Interviewer: The target is UDP-N-acetylglucosamine 2-epimerase from Coriobacteriaceae, possibly a single domain of it: MVDSIQDVCFAGDGRLRLLIVVGTRPEIIRLSEVIKKCRRHFDCLLAHTGQNYDYTLNGIFFRDLGLDDPDVYLDCAGDDLGSSIGNIIDRSYKLMAWVKPDALLVLGDTNSCLSAIPAKRLHIPIFHMEAGNRCR

The starting binder is a nanobody, numbered sequentially along its chain: DVQLVESGGGVVQPGGSLRLSCVASGYTFSLFIFGWYRQAPGKEREKVAHIDRSGEAFYADSAKGRFTISRDESKNTVYLQMNSLRPEDTAAYYCRAFLKEYREKYWGQGTLVTVSS

Where does it sit?

Designer: On the target's loop from Val8 to Arg15, the strand around Cys44, an acidic stretch from Asp68 to Asp71, and helix residues including Asp7 and Trp98. All structures and binding outcomes here are computed, not measured. Each trial is compared with the best design so far, the template.

Interviewer: First, the binder swaps Phe58→Tyr/Tyr59→Asp/Arg103→Asn: gain, loss or wash?

Designer: A predicted loss. In CDR3, Arg103 forms a salt bridge with the target's Asp71, packs against Asp68 and hydrogen-bonds to the backbone of Asp69 and Pro70. Asn holds none of these. In CDR2, position 58 trades packing on the target's Trp98 for a hydrogen bond to Arg17, while 59 still only grazes Trp98. Losing arginine beside an acidic patch is a likely cause, but it isn't isolated.

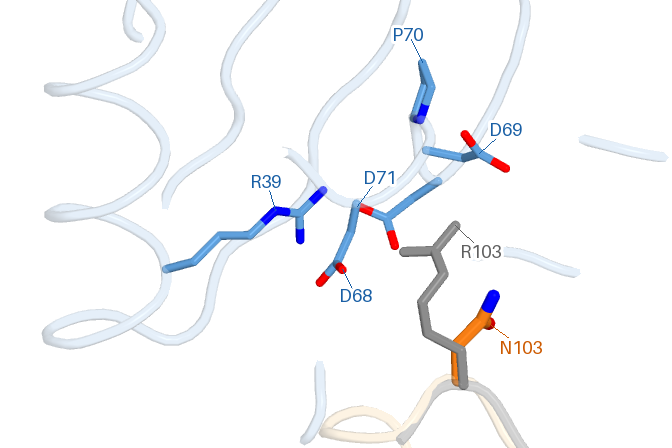
Arg103→Asn near the target's Arg39 and Asp68 to Asp71, with the old side chain gray, the new one orange and target residues blue. Only one of the repeated predictions is pictured each time, with dashes for its possible hydrogen bonds; the text goes by what most predictions agree on, which may be fewer bonds.

Interviewer: Would Asp52→Ser outcompete the template?

Designer: No, it is predicted to lose badly. Asp52 in CDR2 rests against the target's Gly12, and with Ser no reliable pose emerges. Perhaps the smaller side chain fills too little space.

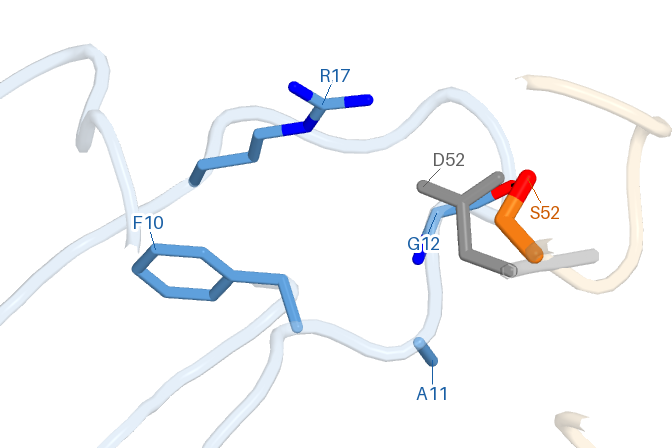
Asp52→Ser with the target's Phe10, Ala11, Gly12 and Arg17.

Interviewer: Ala57→Gly/Phe98→His/Lys105→Tyr: stronger or weaker?

Designer: Weaker, as modelled. None of the original residues makes a steady contact. In CDR3, His98 and Tyr105 just brush the target's Cys9 and Asp7, while the binder's Lys100 slips off the target's Leu45. No single swap can be blamed.

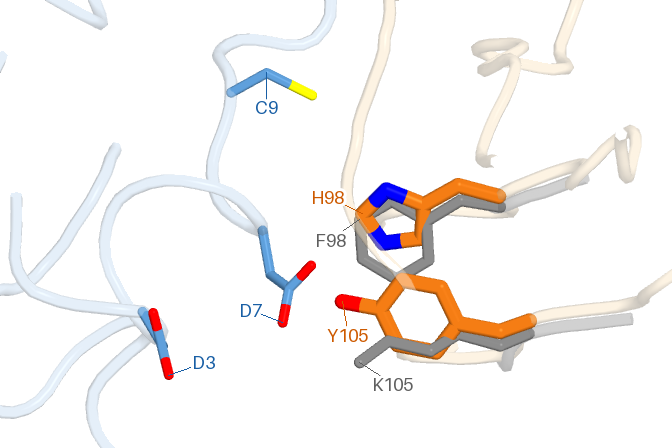
Lys105→Tyr and Phe98→His with the target's Asp3, Asp7 and Cys9.

Interviewer: Is Arg53→Lys/Tyr59→Trp/Lys105→Leu an upgrade?

Designer: No, a large predicted downgrade, with no trustworthy pose. Arg53 in CDR2 packs on the target's Ala11 and Asp13, pairs with Asp13's charge and makes a backbone hydrogen bond to Ala11. Lys preserves the charge, but the accompanying swaps obscure its effect.

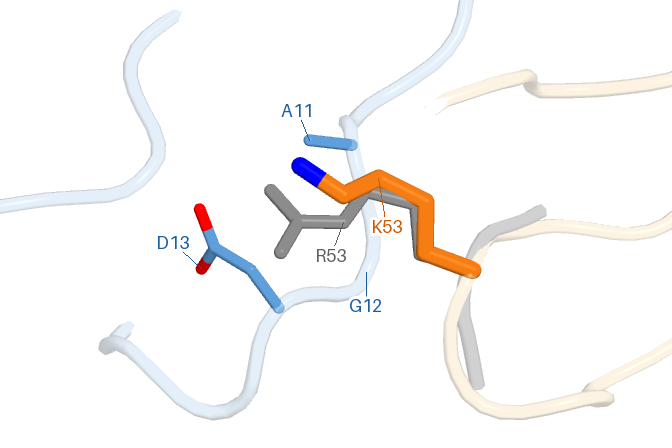
Arg53→Lys with the target's Ala11, Gly12 and Asp13.

Interviewer: With Phe32→Leu/Ile33→Val/Lys105→Tyr, would binding get stronger?

Designer: No, it is expected to weaken. In CDR1, position 32 stays off the target, and Val33 touches the target's Cys9 and Ala11 as Ile does. Tyr105 and other binder residues gain hydrogen bonds around the target's Gln6 and Asp7. However, the binder's His50 loses the target's Trp98, and its Lys100 loses Leu45. That packing may be worth more than the new bonds.

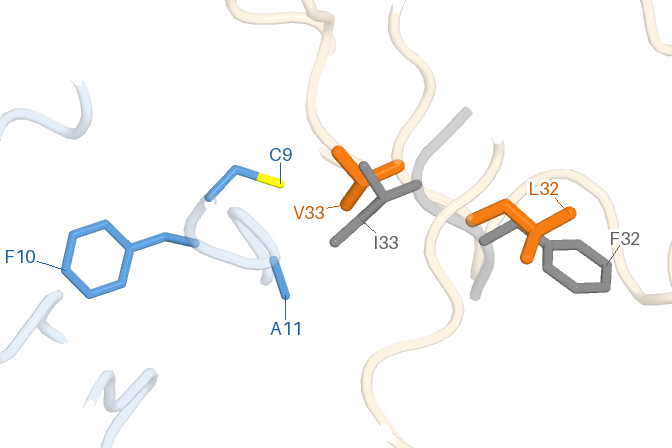
Ile33→Val and Phe32→Leu with the target's Cys9, Phe10 and Ala11.

Interviewer: Is Lys100→Tyr worth making?

Designer: Probably not; predicted binding falls sharply. The binder's Lys100 lies against the target's Phe10, Ala11 and Leu45 and hydrogen-bonds to the Cys44 backbone, despite the like charge of Arg39 nearby. Tyr yields no dependable pose, suggesting that a rigid ring fits poorly where a flexible chain sits.

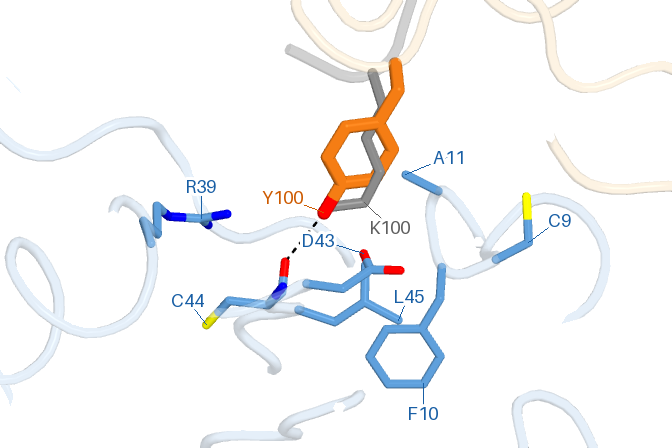
Lys100→Tyr with the target's Phe10, Ala11, Arg39, Cys44 and Leu45.

Interviewer: A quick check on Arg53→Tyr: gain, loss or wash?

Designer: A large computed loss. Arg's hold on the target's Ala11 and Asp13 gives way to an uncertain pose. The bulky ring may not suit this loop.

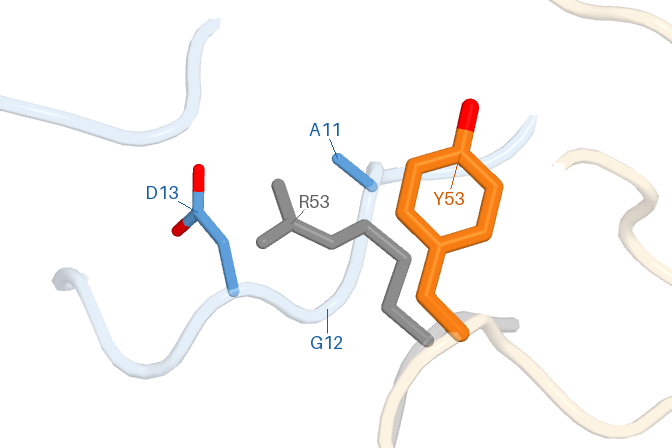
Arg53→Tyr with the target's Ala11, Gly12 and Asp13.

Interviewer: Would Lys100→Ser beat the template?

Designer: No, it should lose by a wide margin. Of Lys's contacts, only a faint touch on the target's Ala11 remains. Ser is presumably too short to pack along Phe10 and Leu45 or reach the Cys44 backbone.

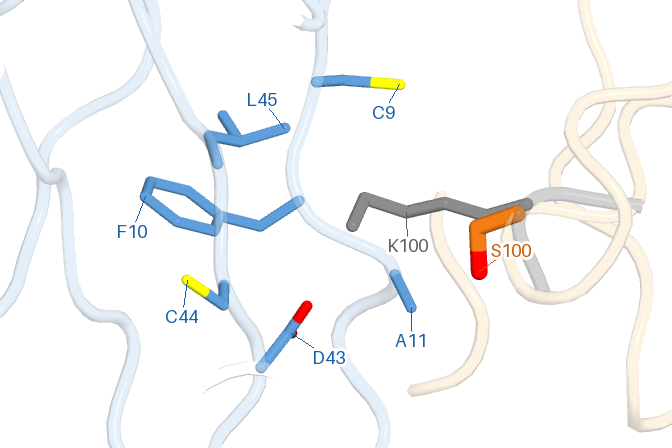
Lys100→Ser with the target's Phe10, Ala11, Cys44 and Leu45.

Interviewer: Which word fits Arg53→Ser, stronger or weaker?

Designer: Much weaker in the prediction, again without a settled pose. A small polar side chain may offer too little surface to pack against the target's Ala11 and Asp13.

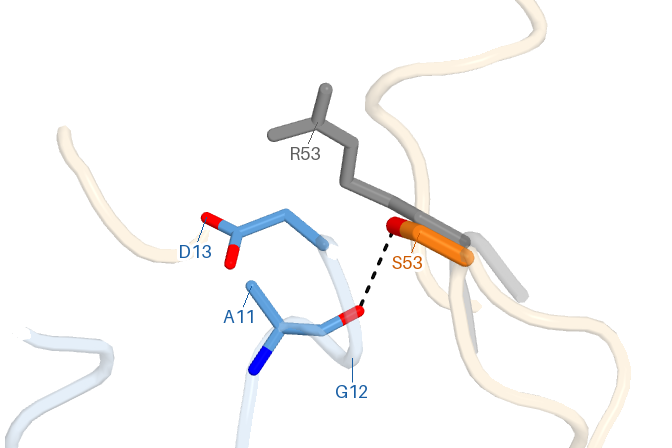
Arg53→Ser with the target's Ala11, Gly12 and Asp13.

Interviewer: Is Lys105→Val an upgrade?

Designer: No, a predicted downgrade. Neither residue touches the target steadily, so contacts don't explain it. Positive charge may be useful near this acidic surface.

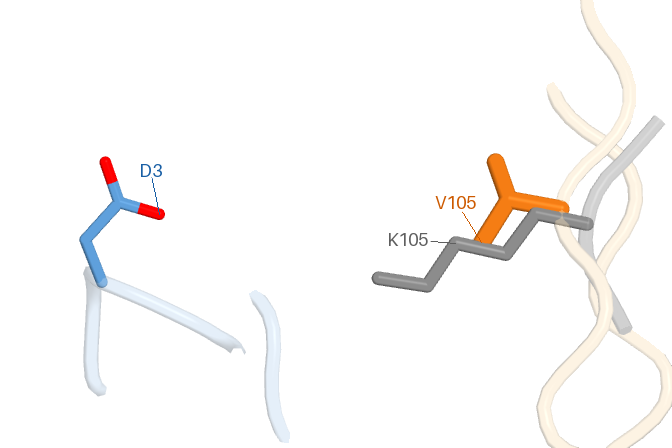
Lys105→Val with the target's Asp3.

Interviewer: If the binder carries Arg96→Leu, does binding strengthen?

Designer: Yes, according to the prediction, and this becomes the template. Arg96 in CDR3 only skims the target's Asp7, and Leu makes no lasting contact. The benefit may be indirect, perhaps through how the loop sits.

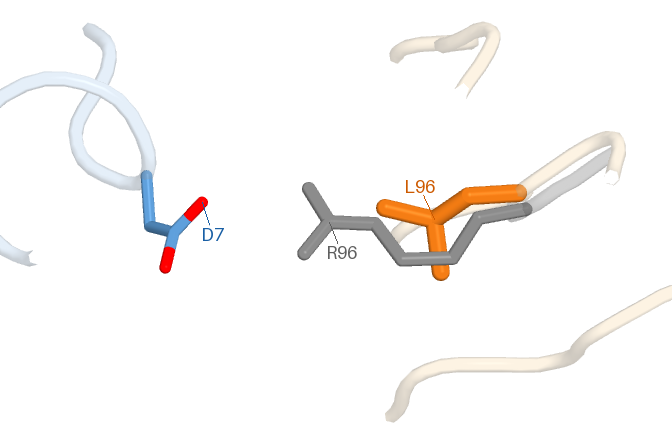
Arg96→Leu with the target's Asp7.

Interviewer: What about Ile33→Val/Ser54→Met/Tyr102→Glu? Worth it?

Designer: Probably, yes. A gain is predicted, and all three swaps carry forward. In CDR2, Met54 keeps Ser's backbone hydrogen bond to the target's Gly12 and adds packing along Gly12, Asp13 and Gly14. Val33 retains Ile's contacts, and position 102 in CDR3 stays clear of the target. The binder's Phe98 now packs on the target's Cys9, and its Lys100 gains a salt bridge to Asp43. Met's longer chain plausibly helps, but the credit belongs to the set.

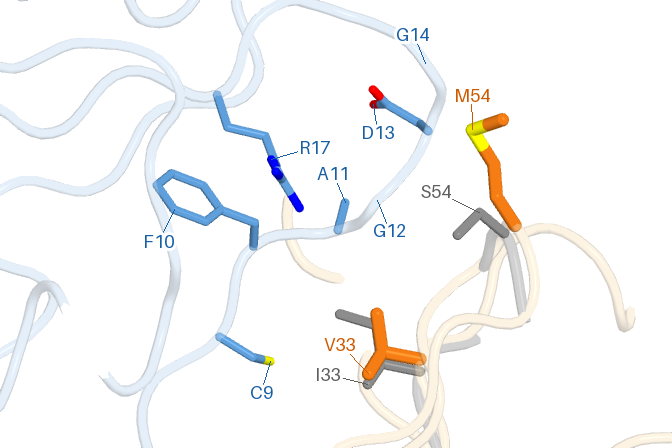
Ile33→Val and Ser54→Met with the target's Cys9 to Gly14 and Arg17.

Interviewer: Arg103→Trp: gain, loss or wash?

Designer: A heavy predicted loss, with no credible pose. Arg engages the target's Asp68, Asp69 and Asp71. Trp is large but uncharged, so this patch seems to need more than bulk.

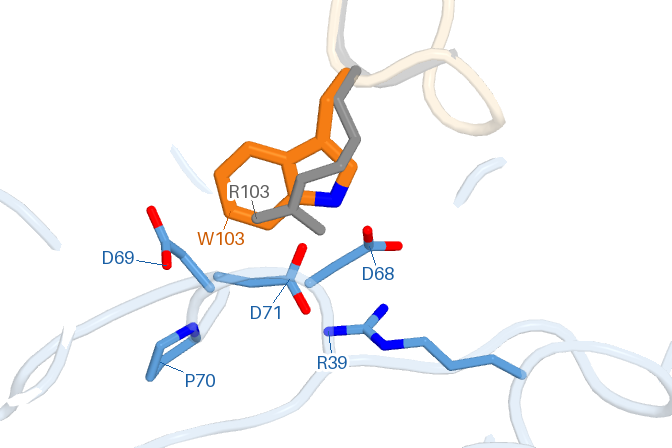
Arg103→Trp with the target's Arg39 and Asp68 to Asp71.

Interviewer: Would Arg53→Val outcompete the template?

Designer: Plausibly not; they look evenly matched in the model, so Arg stays. Val keeps the backbone bond to the target's Ala11 and the packing on Ala11 and Asp13. The salt bridge goes, as does the binder's Met54 contact with the target's Gly14. On this template, fit appears to matter more than charge, though Tyr and Ser belong to comparisons with the earlier one.

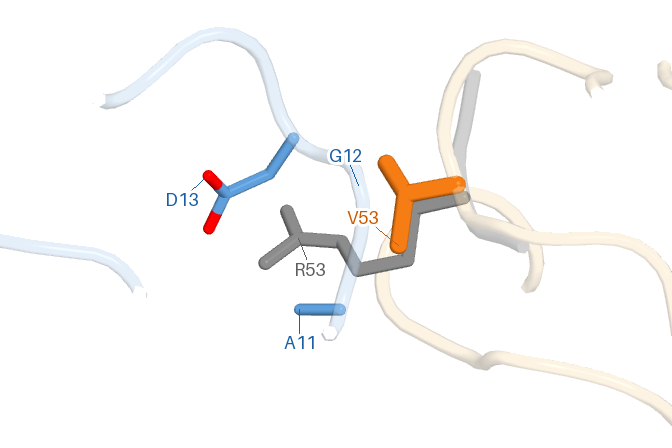
Arg53→Val with the target's Ala11, Gly12 and Asp13.

Interviewer: Phe98→Tyr: stronger or weaker?

Designer: Neither; predicted binding is about equal, and Phe stays. Both rings pack on the target's Cys9, and the hydroxyl finds no new partner.

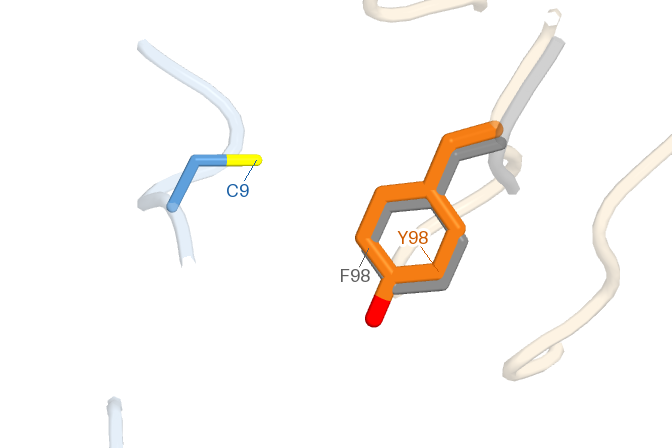
Phe98→Tyr with the target's Cys9.

Interviewer: Is His50→Tyr/Tyr59→Asn/Phe98→Thr an upgrade?

Designer: No, a steep computed downgrade. In CDR2, Tyr50 keeps His's packing on the target's Cys9 and Trp98, and position 59 remains marginal. But Thr98 loses Cys9, the binder's Phe58 leaves the target's Trp98, and its Lys100 loses the Asp43 salt bridge. The interface seems to loosen in several places, with no one swap proven responsible.

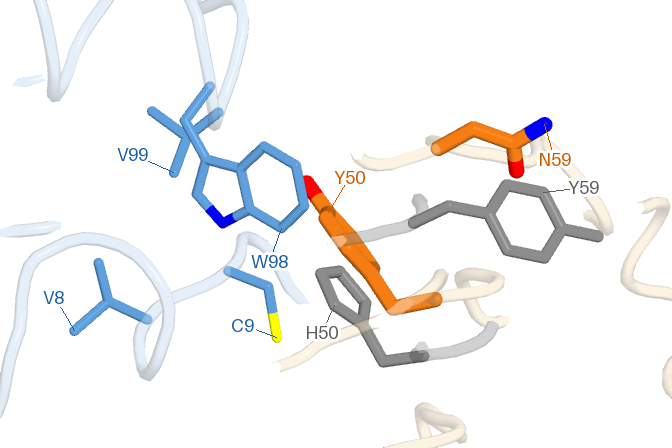
His50→Tyr and Tyr59→Asn with the target's Val8, Cys9, Trp98 and Val99.

Interviewer: With Arg53→Tyr/Lys100→Val/Arg103→Asn, would binding get stronger?

Designer: No, it is expected to weaken greatly, and the pose is unresolved. The swaps replace the binder's salt-bridge partners for the target's Asp13, Asp43 and Asp71, along with their packing. Their individual costs can't be separated.

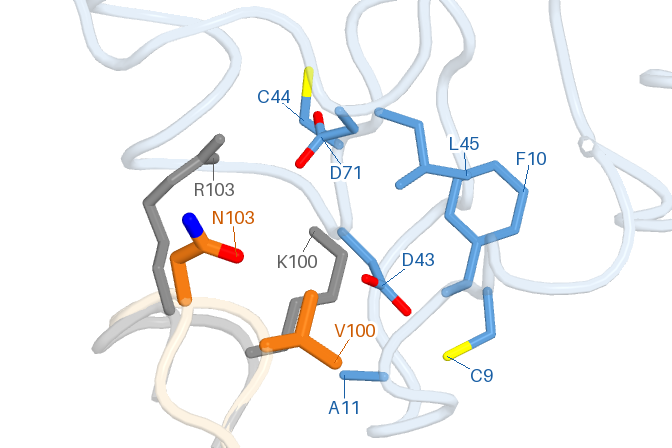
Lys100→Val and Arg103→Asn, laid onto the earlier design's pose, with the target's Phe10, Asp43, Leu45 and Asp71.

Interviewer: Is Asp52→Leu worth making?

Designer: Probably, yes; predicted binding improves, and the swap is kept. Where Asp touches only the target's Gly12, Leu packs on Cys9, Ala11 and Gly12, although the binder's Met54 gives up Gly12 and Gly14 packing. Together with the Ser result, this suggests that the position rewards filling a largely nonpolar space.

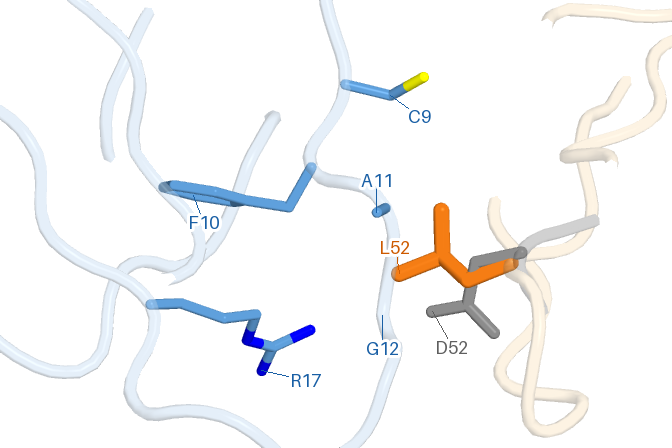
Asp52→Leu with the target's Cys9 to Gly12 and Arg17.

Interviewer: Which design comes out best overall?

Designer: That one, carrying Ile33→Val/Asp52→Leu/Ser54→Met/Arg96→Leu/Tyr102→Glu. It is predicted to bind far better than the start, with a confidently modelled interface: DVQLVESGGGVVQPGGSLRLSCVASGYTFSLFVFGWYRQAPGKEREKVAHILRMGEAFYADSAKGRFTISRDESKNTVYLQMNSLRPEDTAAYYCLAFLKEEREKYWGQGTLVTVSS

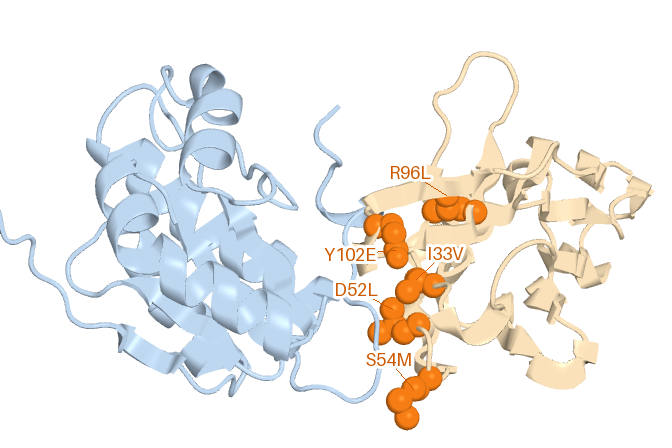
The final complex, with the target pale blue, the binder pale orange and side chains that differ from the start as orange spheres.

Interviewer: So what does this target want from a binder?

Designer: The predictions favor close packing along the target's Cys9 to Asp13. On the binder, that means Leu at 52, Arg or Val at 53, and Phe or Tyr at 98, with backbone hydrogen bonds from 53 and 54. Met54 helps as part of a set, and Leu96 helps without steady contact. The binder's His50 and Phe58 cover the target's Trp98.

They also favor long, positive side chains in CDR3: Lys100 reaching the target's Asp43 to Leu45, and Arg103 meeting Asp68 to Asp71. Lys105, which pairs with the target's Asp3 in the final model, is worth keeping. They argue against Ser at 52, 53 or 100, Tyr at 53 or 100, and giving up the charge at 103.